Engineer: How does a small helical binder cover a greasy patch bordered by exposed backbone, where buried polar groups need partners?

The target is a thioesterase from a Cellvibrionales bacterium: MGLEVSHYDGQSLSLTAPLNLNDNDKGTAFGGSLYCAAVMAGWGYFYLRCLQYNLNEGAPNIVISKSDIEYLAPVDTSIITATCSDADPVIWDGFLSRYQERGKAKVQLSATIMANIDGVEKAAVKFTGTFALIGFTSPTPII

The starting design is a 74-residue minibinder: SSSFGELQAEMLISLSEVVEKNGIGDDSETFKKKLKFFIEILQKYLDEAKKNGNKEMVKKIKKIIKKLIKELKQ

Predicted structure:
């Protein structure tokens, strides 16, 4: 699907994918590709946060336990862009505390795909996912 | 193979490039440990790509592994 990181600043992660690899017969993005771009924006952001906090010891598993997606408008831009941003850094303090105590923790992250709708940039896709880091009780991951 | 596994491989390639180019605020020894970690993970995805006959993915993963090894030696 051609997924690449286009931006990361420690506060947000943006991924791009070309429309021409991810289109339907109507010149808009396939819904499955929009879901993958959004969930991977969340996954990639979560992964980089874990690395930033040095939580990669013992090869912990990342699990996506819940997701919700809203398809609000078609996406016909030549580049599909999915962005995950933190709203409040305090959520990571709680996450770190729980992980240190129990060897597992989770956080809810949101990602958005914007589109140009009638000359106005609007959210075309809204994704929310629950991402967990499991370090103490995890079996070896199958990936 | 799974299309999700290929998606994870594409993401890990791109994340390893971000870490290689910009770091994430680490000292030199911590940075090198993270490069070694990415190389190890990418080797697993390289083996899966070879098993599945995905020649384009094999080429991409080999390229980034070479970049990470070069950075590790500096």
């Amino acid at each position: 699907m051609g997924l690449e990181v286009s931006h990361y600043d420690g506060q947000s992660l943006s991924l791009t994918a070309p429309l021409n690899l991810n289109d339907n017969d109507k010149g808009t993005a396939f819904g499955g590709s929009l879901y993958c771009a959004a969930v991977m924006a969340g996954w990639g952001y979560f992964y980089l946060r874990c690395l930033q906090y040095n939580l990669n010891e013992g090869a912990p598993n990342i699990v996506i336990s819940k997701s919700d997606i809203e398809y609000l408008a078609p996406v016909d831009t030549s580049i599909i862009t999915a962005t995950c941003s933190d709203a409040d850094p305090v959520i990571w303090d709680g996450f770190l505390s729980r992980y240190q105590e129990r060897g597992k923790a989770k956080v809810q992250l949101s990602a958005t795909i914007m589109a140009n709708i009638d000359g106005v940039e609007k959210a075309a896709v809204k994704f929310t996912g629950t991402f967990a880091l499991i370090g103490f009780t995890s079996p070896t991951p199958i990936i | 193979s799974s299309s999700f596994g290929e998606l994870q491989a594409e993401m890990l390639i791109s994340l390893s490039e971000v870490v290689e180019k910009n770091g994430i605020g680490d000292d030199s020894e911590t940075f090198k440990k993270k490069l070694k970690f990415f190389i190890e993970i990418l080797q697993k995805y390289l083996d899966e790509a070879k098993k599945n006959g995905n020649k384009e993915m094999v080429k991409k993963i080999k390229k980034i592994i070479k970049k990470l090894i070069k950075e590790l030696k500096q």

Analyst: Its first helix lies across the target's Met40, Trp43 and Tyr47, and its second reaches the target's Leu51. Every structure and binding effect here is computed, not measured.

Engineer: What does p.Asp26Ser + p.Ile41Val do, in the binder's loop and second helix?

Analyst: It ranks lower than the start, our reference. The old residues only graze the target's Asn54 and Tyr47, respectively. The variant has no reliable pose, so the cause is unclear.

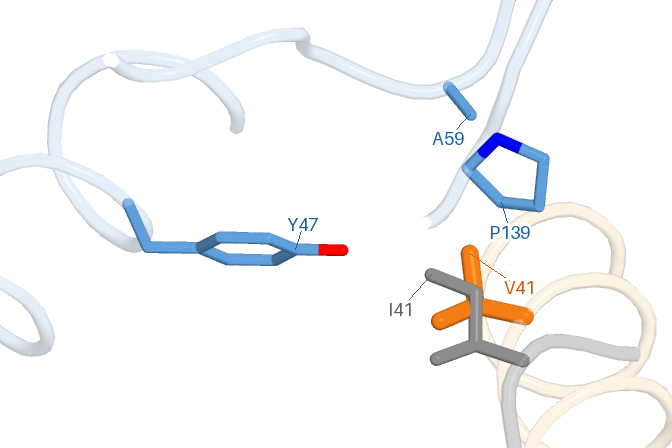
Position 41 in p.Ile41Val, old side chain gray and new orange, with target Tyr47, Ala59 and Pro139 in blue. Throughout, dashed lines are the polar contacts of just the one model drawn; the text goes by what most predictions agree on, which may be fewer bonds.

Engineer: And p.Phe4Tyr, early in the first helix?

Analyst: The ranking is essentially unchanged, so Phe stays. Neither ring holds a steady target contact, leaving the added hydroxyl no evident partner there.

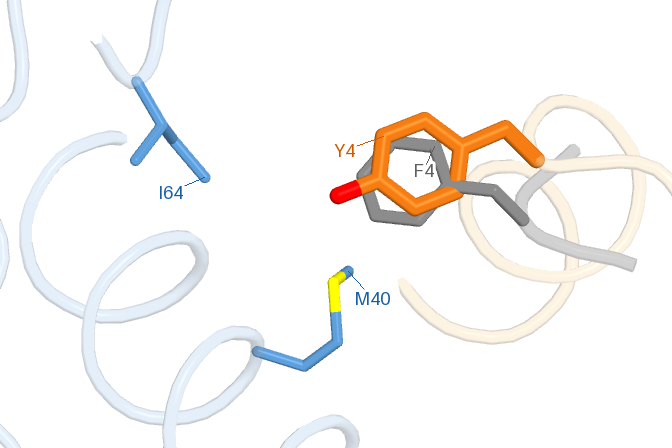
The p.Phe4Tyr site with target Met40 and Ile64.

Engineer: What about p.Leu7Phe, one turn along?

Analyst: It is predicted to bind worse. Leucine nestles against the target's Met1, Leu3, Cys36 and Met40. No dependable pose emerges with phenylalanine, whose rigid ring may fit poorly.

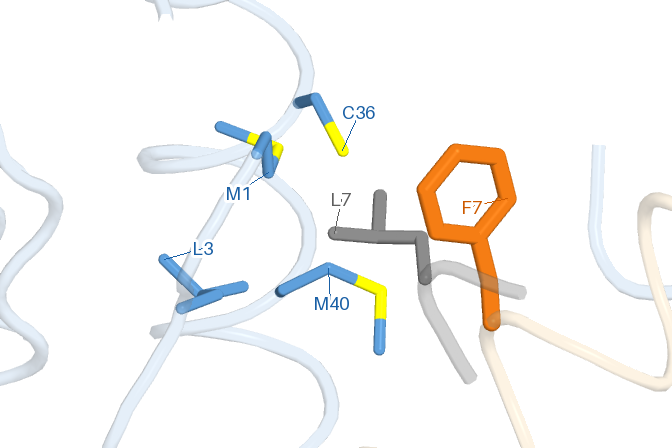
The p.Leu7Phe site with target Met1, Leu3, Cys36 and Met40.

Engineer: How does p.Leu15Phe fare, further down that helix?

Analyst: It ranks far lower. Leucine lies against the target's Trp43, Gly44, Tyr47 and Leu48. The variant's placement is uncertain, but a ring plausibly crowds this spot.

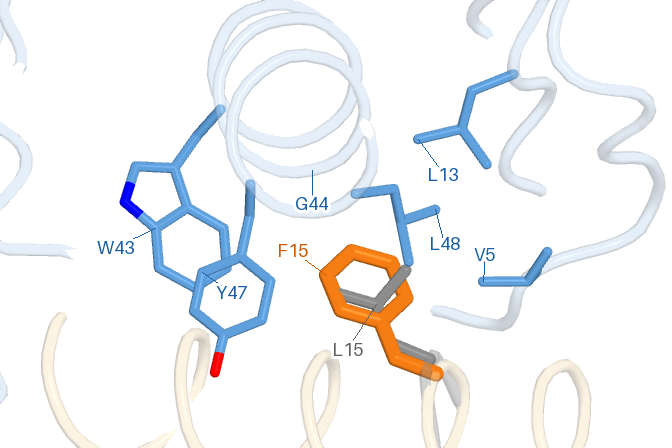
The p.Leu15Phe site with target Trp43, Gly44, Tyr47 and Leu48.

Engineer: And p.Val19Phe + p.Lys34Gln, one in each helix?

Analyst: The pair is expected to hurt badly. Valine brushes the target's Leu48, while lysine hydrogen-bonds to its Asn54 and Leu51 backbone. Without a trustworthy new pose, added bulk and lost bonds are both possible causes.

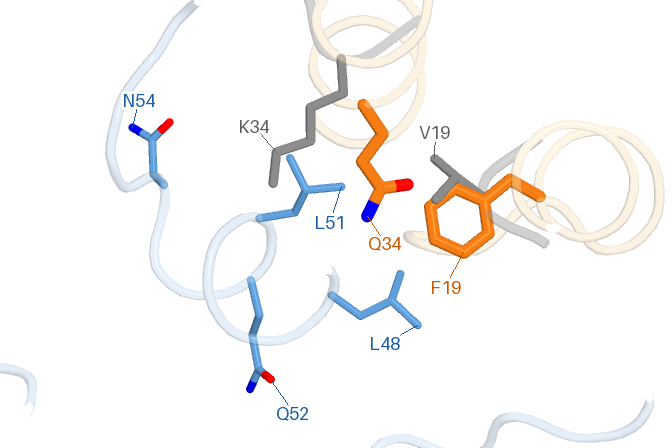
The p.Val19Phe + p.Lys34Gln sites with target Leu48, Leu51 and Asn54.

Engineer: What happens with p.Ile41Ser?

Analyst: It ranks far higher and becomes the reference. Where isoleucine hardly reached the target's Tyr47, serine touches and hydrogen-bonds to it. Ser41 also bonds to the target's Gly58 backbone, partly through its own backbone. The pose shifts, bringing binder Gln8 against target Met40 and Trp43. A small polar residue probably lets the helix approach this loop.

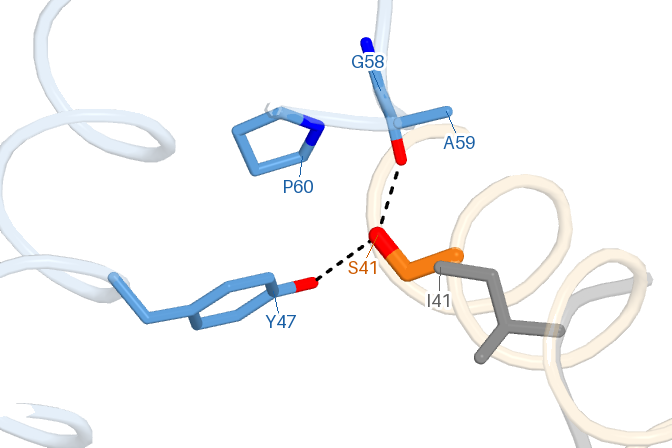
The p.Ile41Ser site with target Tyr47 and Gly58.

Engineer: And p.Ser41Tyr, at the same position?

Analyst: It is far inferior by the score. Tyrosine touches the target's Tyr47, Ala59 and Pro60 and bonds to the Pro60 backbone, but serine's hydrogen bonds disappear. A hydroxyl apparently needs to sit near the helix here.

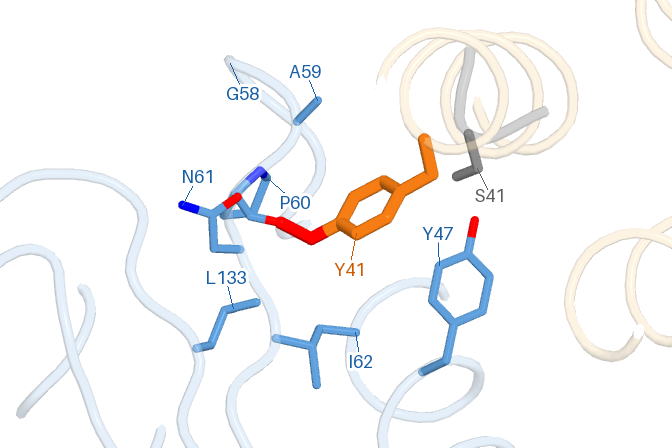
The p.Ser41Tyr site with target Tyr47, Gly58, Ala59 and Pro60.

Engineer: What does p.Gly25Pro do in the binder's loop?

Analyst: Predicted binding is much worse. Neither residue steadily touches the target, yet binder Leu7 and Met11 lose target Leu3. Proline's restricted backbone may distort the turn between the helices.

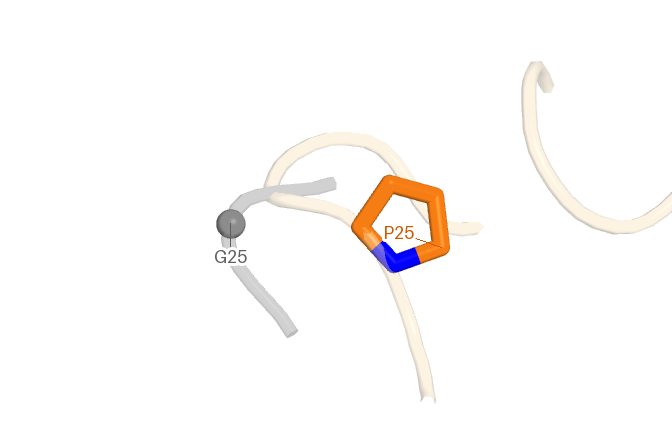
The p.Gly25Pro site, with no target residue near enough to draw.

Engineer: How about p.Met11Leu + p.Phe37Pro, one per helix?

Analyst: They rank about level, and neither is kept. Leu11 retains the target's Leu15, Met40 and Trp43 but loses Leu3. Phe37 spans the target from Tyr47 to Pro60, whereas proline reaches only Leu51 and Gly58. These losses, from a residue that also disrupts helices, leave the tie unexplained.

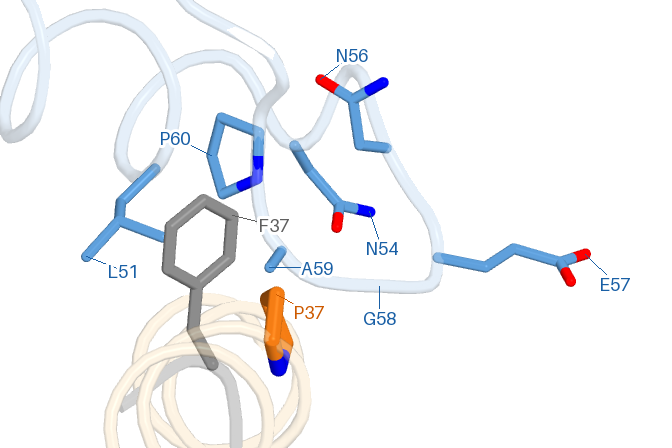
The p.Phe37Pro site with target Leu51, Gly58 and Pro60.

Engineer: And p.Gly5Lys + p.Lys33Arg, again across both helices?

Analyst: This variant is predicted to bind better and is the new reference. Unlike Lys33, arginine bonds to the target's Leu51 backbone and rests against its Asn54. Position 5 has no steady contact either way, though replacing glycine may stabilize the helix. Either mutation could contribute.

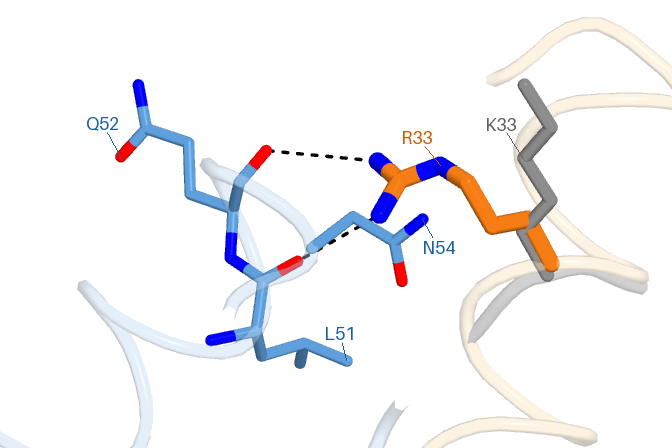
The p.Lys33Arg site with target Leu51, Gln52 and Asn54.

Engineer: What does p.Leu7Arg give?

Analyst: No appreciable change in rank, so leucine stays. Arginine keeps the target's Met1 and Cys36 but loses Met40. Its flexible hydrocarbon stem may substitute for leucine where a ring could not.

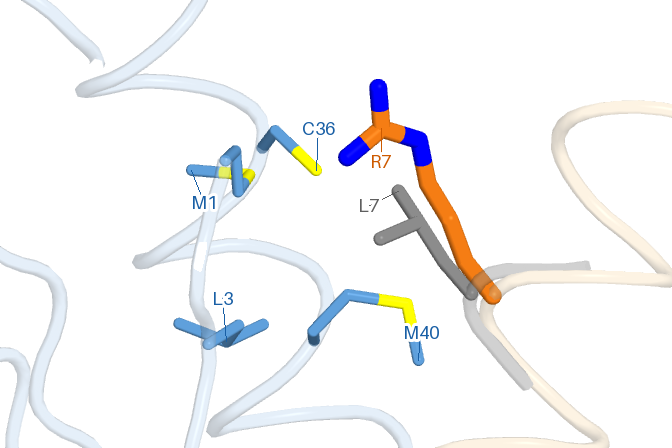
The p.Leu7Arg site with target Met1, Cys36 and Met40.

Engineer: And p.Leu12Lys + p.Asn22Leu, both in the first helix?

Analyst: They rank much lower. Leu12 covers the target's Trp43 and Tyr47, while Asn22 skims its Tyr8. Burying a charge could be costly, but no convincing pose emerges to separate the effects.

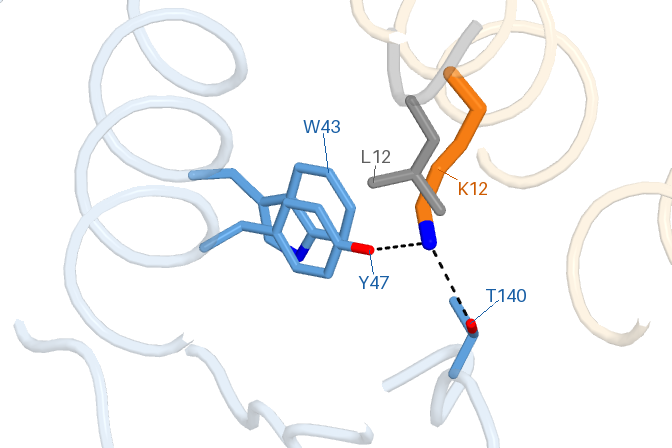
The p.Leu12Lys site with target Trp43 and Tyr47.

Engineer: What about p.Ile24Leu, in the loop?

Analyst: It is expected to hurt greatly. Leucine reaches the target's Tyr8, where isoleucine had no steady contact, but binder Phe37 loses its packing against target Tyr47 and Cys50. Altered branching may reposition the helices.

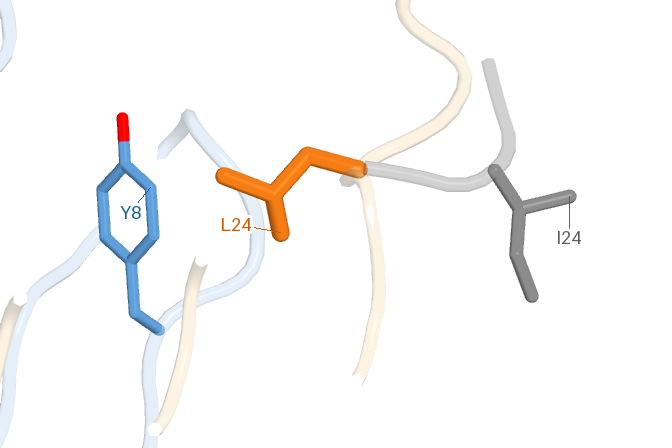
The p.Ile24Leu site with target Tyr8, the old binder overlaid on the new pose.

Engineer: How does p.Leu12Met + p.Arg33Asp compare?

Analyst: By the score, it is much inferior. Methionine keeps leucine's contacts with target Trp43 and Tyr47, while aspartate loses arginine's hold on target Leu51 and Asn54. A short acid cannot donate to a backbone carbonyl, making it the likelier cause, though untested alone.

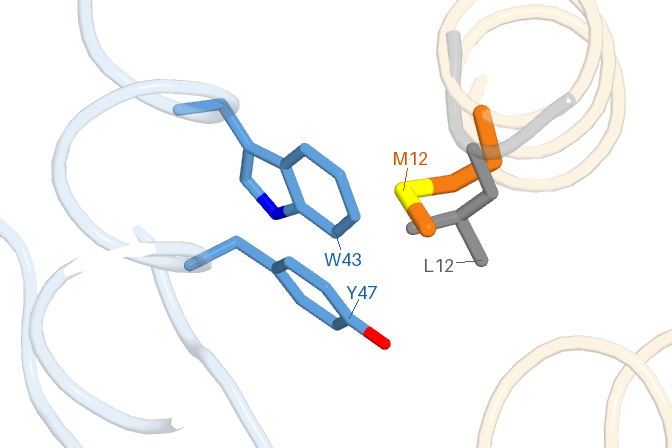
The p.Leu12Met site with target Trp43 and Tyr47.

Engineer: And p.Val18Met + p.Glu40Leu, late in each helix?

Analyst: The result is roughly a tie, and the reference stands. Methionine adds the target's Tyr8 to valine's contact with Val5. Leucine, like glutamate, touches the target's Gly58. The extra hydrophobic surface brings no evident net gain.

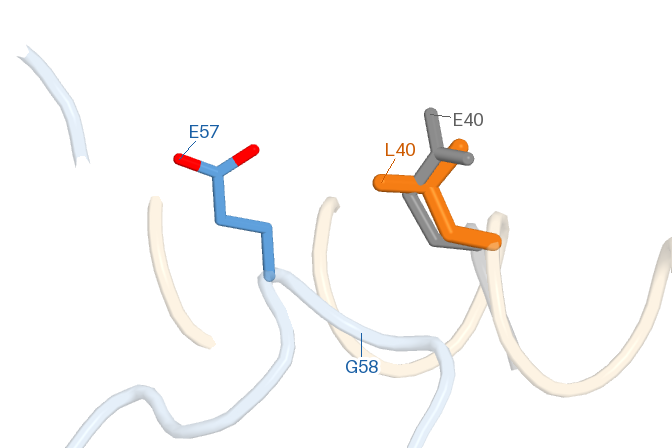
The p.Glu40Leu site with target Glu57 and Gly58.

Engineer: What comes of p.Val18Trp + p.Phe38Leu, also one per helix?

Analyst: It ranks higher and takes over as the reference. Tryptophan extends beyond the target's Val5 to His7 and Tyr8, while leucine preserves phenylalanine's contacts with target Tyr47 and Leu51. A broad ring plausibly suits that strand, though neither mutation is isolated.

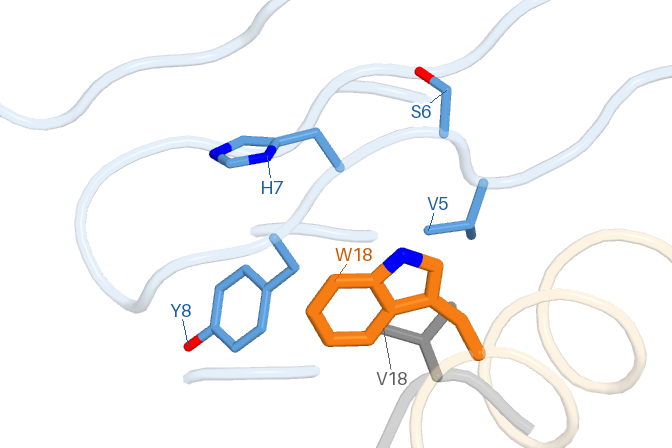
The p.Val18Trp site with target Val5, His7 and Tyr8.

Engineer: And p.Leu7Arg + p.Ser14Ala, in the first helix?

Analyst: This pair is predicted to bind far worse. Arginine retains only target Cys36, and alanine loses serine's bond to the target's Val5 backbone. Arginine alone was neutral on an earlier reference, which suggests, without proving, that the hydroxyl matters.

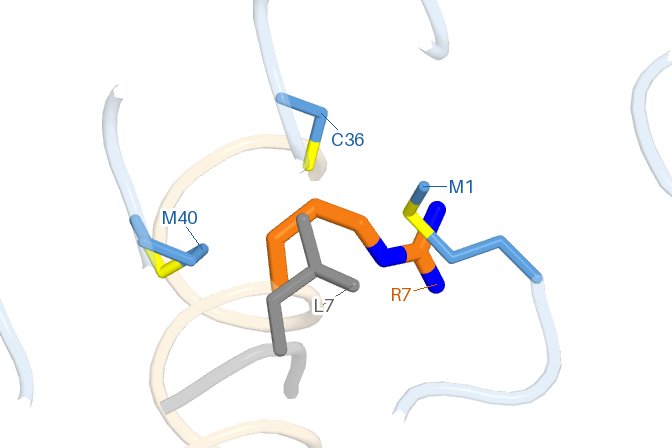
The p.Leu7Arg site with target Met1, Cys36 and Met40.

Engineer: What about p.Leu15Val + p.Glu40Tyr?

Analyst: They rank far below the reference. Valine keeps the target's Val5 and Leu48 but loses Tyr47. Tyrosine keeps the target's Gly58 and adds Pro139. Valine may underfill leucine's space, though tyrosine could share the blame.

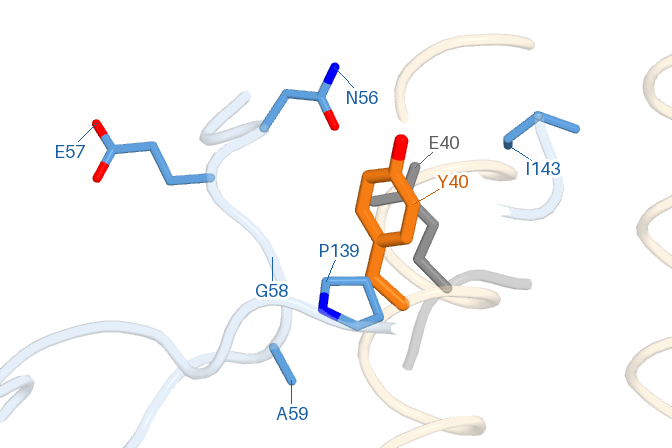
The p.Glu40Tyr site with target Gly58 and Pro139.

Engineer: And p.Phe37Glu + p.Leu38Arg, neighbors in the second helix?

Analyst: Expected binding is much worse. Both original residues cover the target's Tyr47 and Leu51. The variant finds no reliable pose, possibly because charges replace greasy side chains against that surface.

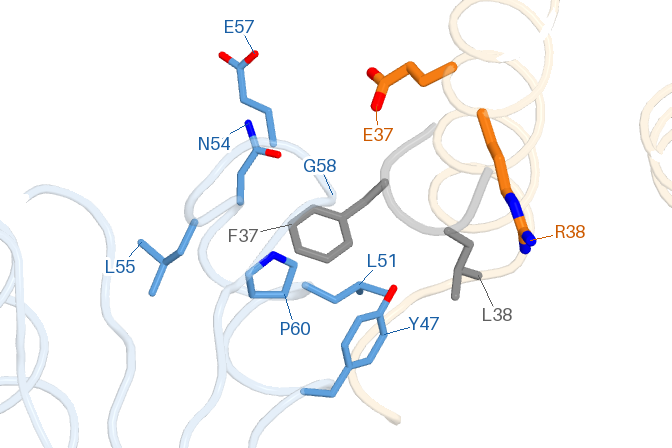
The p.Phe37Glu + p.Leu38Arg variant overlaid on the earlier pose, with target Tyr47 and Leu51.

Engineer: Which design is best overall?

Analyst: The one carrying p.Gly5Lys + p.Val18Trp + p.Lys33Arg + p.Phe38Leu + p.Ile41Ser. It ranks far above the start, with a confidently predicted interface.

Its sequence is: SSSFKELQAEMLISLSEWVEKNGIGDDSETFKRKLKFLIESLQKYLDEAKKNGNKEMVKKIKKIIKKLIKELKQ

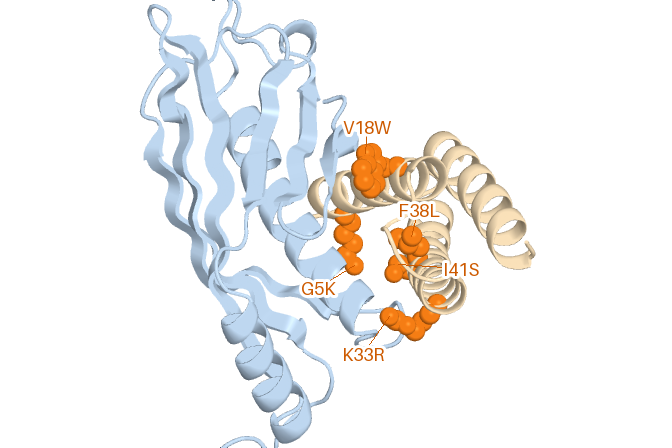
The final complex, target pale blue and binder pale orange, with side chains changed from the start as orange spheres.

Engineer: So what does this target want from a binder?

Analyst: The predictions favor a fitted hydrophobic center, with binder Leu7, Met11, Leu12, Leu15, Phe37 and Leu38 covering the target's helix from Cys36 to Leu51. Position 7 tolerates a flexible chain, and the tie with Pro37 leaves that ring's necessity uncertain.

At the edges, they favor partners for the target's backbone. The clearest is small, polar Ser41 beside target Tyr47 and Gly58. Paired mutations give weaker support to Ser14 at target Val5, Arg33 at target Leu51, and a broad Trp18 over target His7 and Tyr8.

They disfavor phenylalanine at binder positions 7 and 15, bulk at 41, and probably charges at 12, 37 and 38. They also favor keeping the binder's Ile24 and Gly25, where even a conservative loop mutation can disturb packing elsewhere.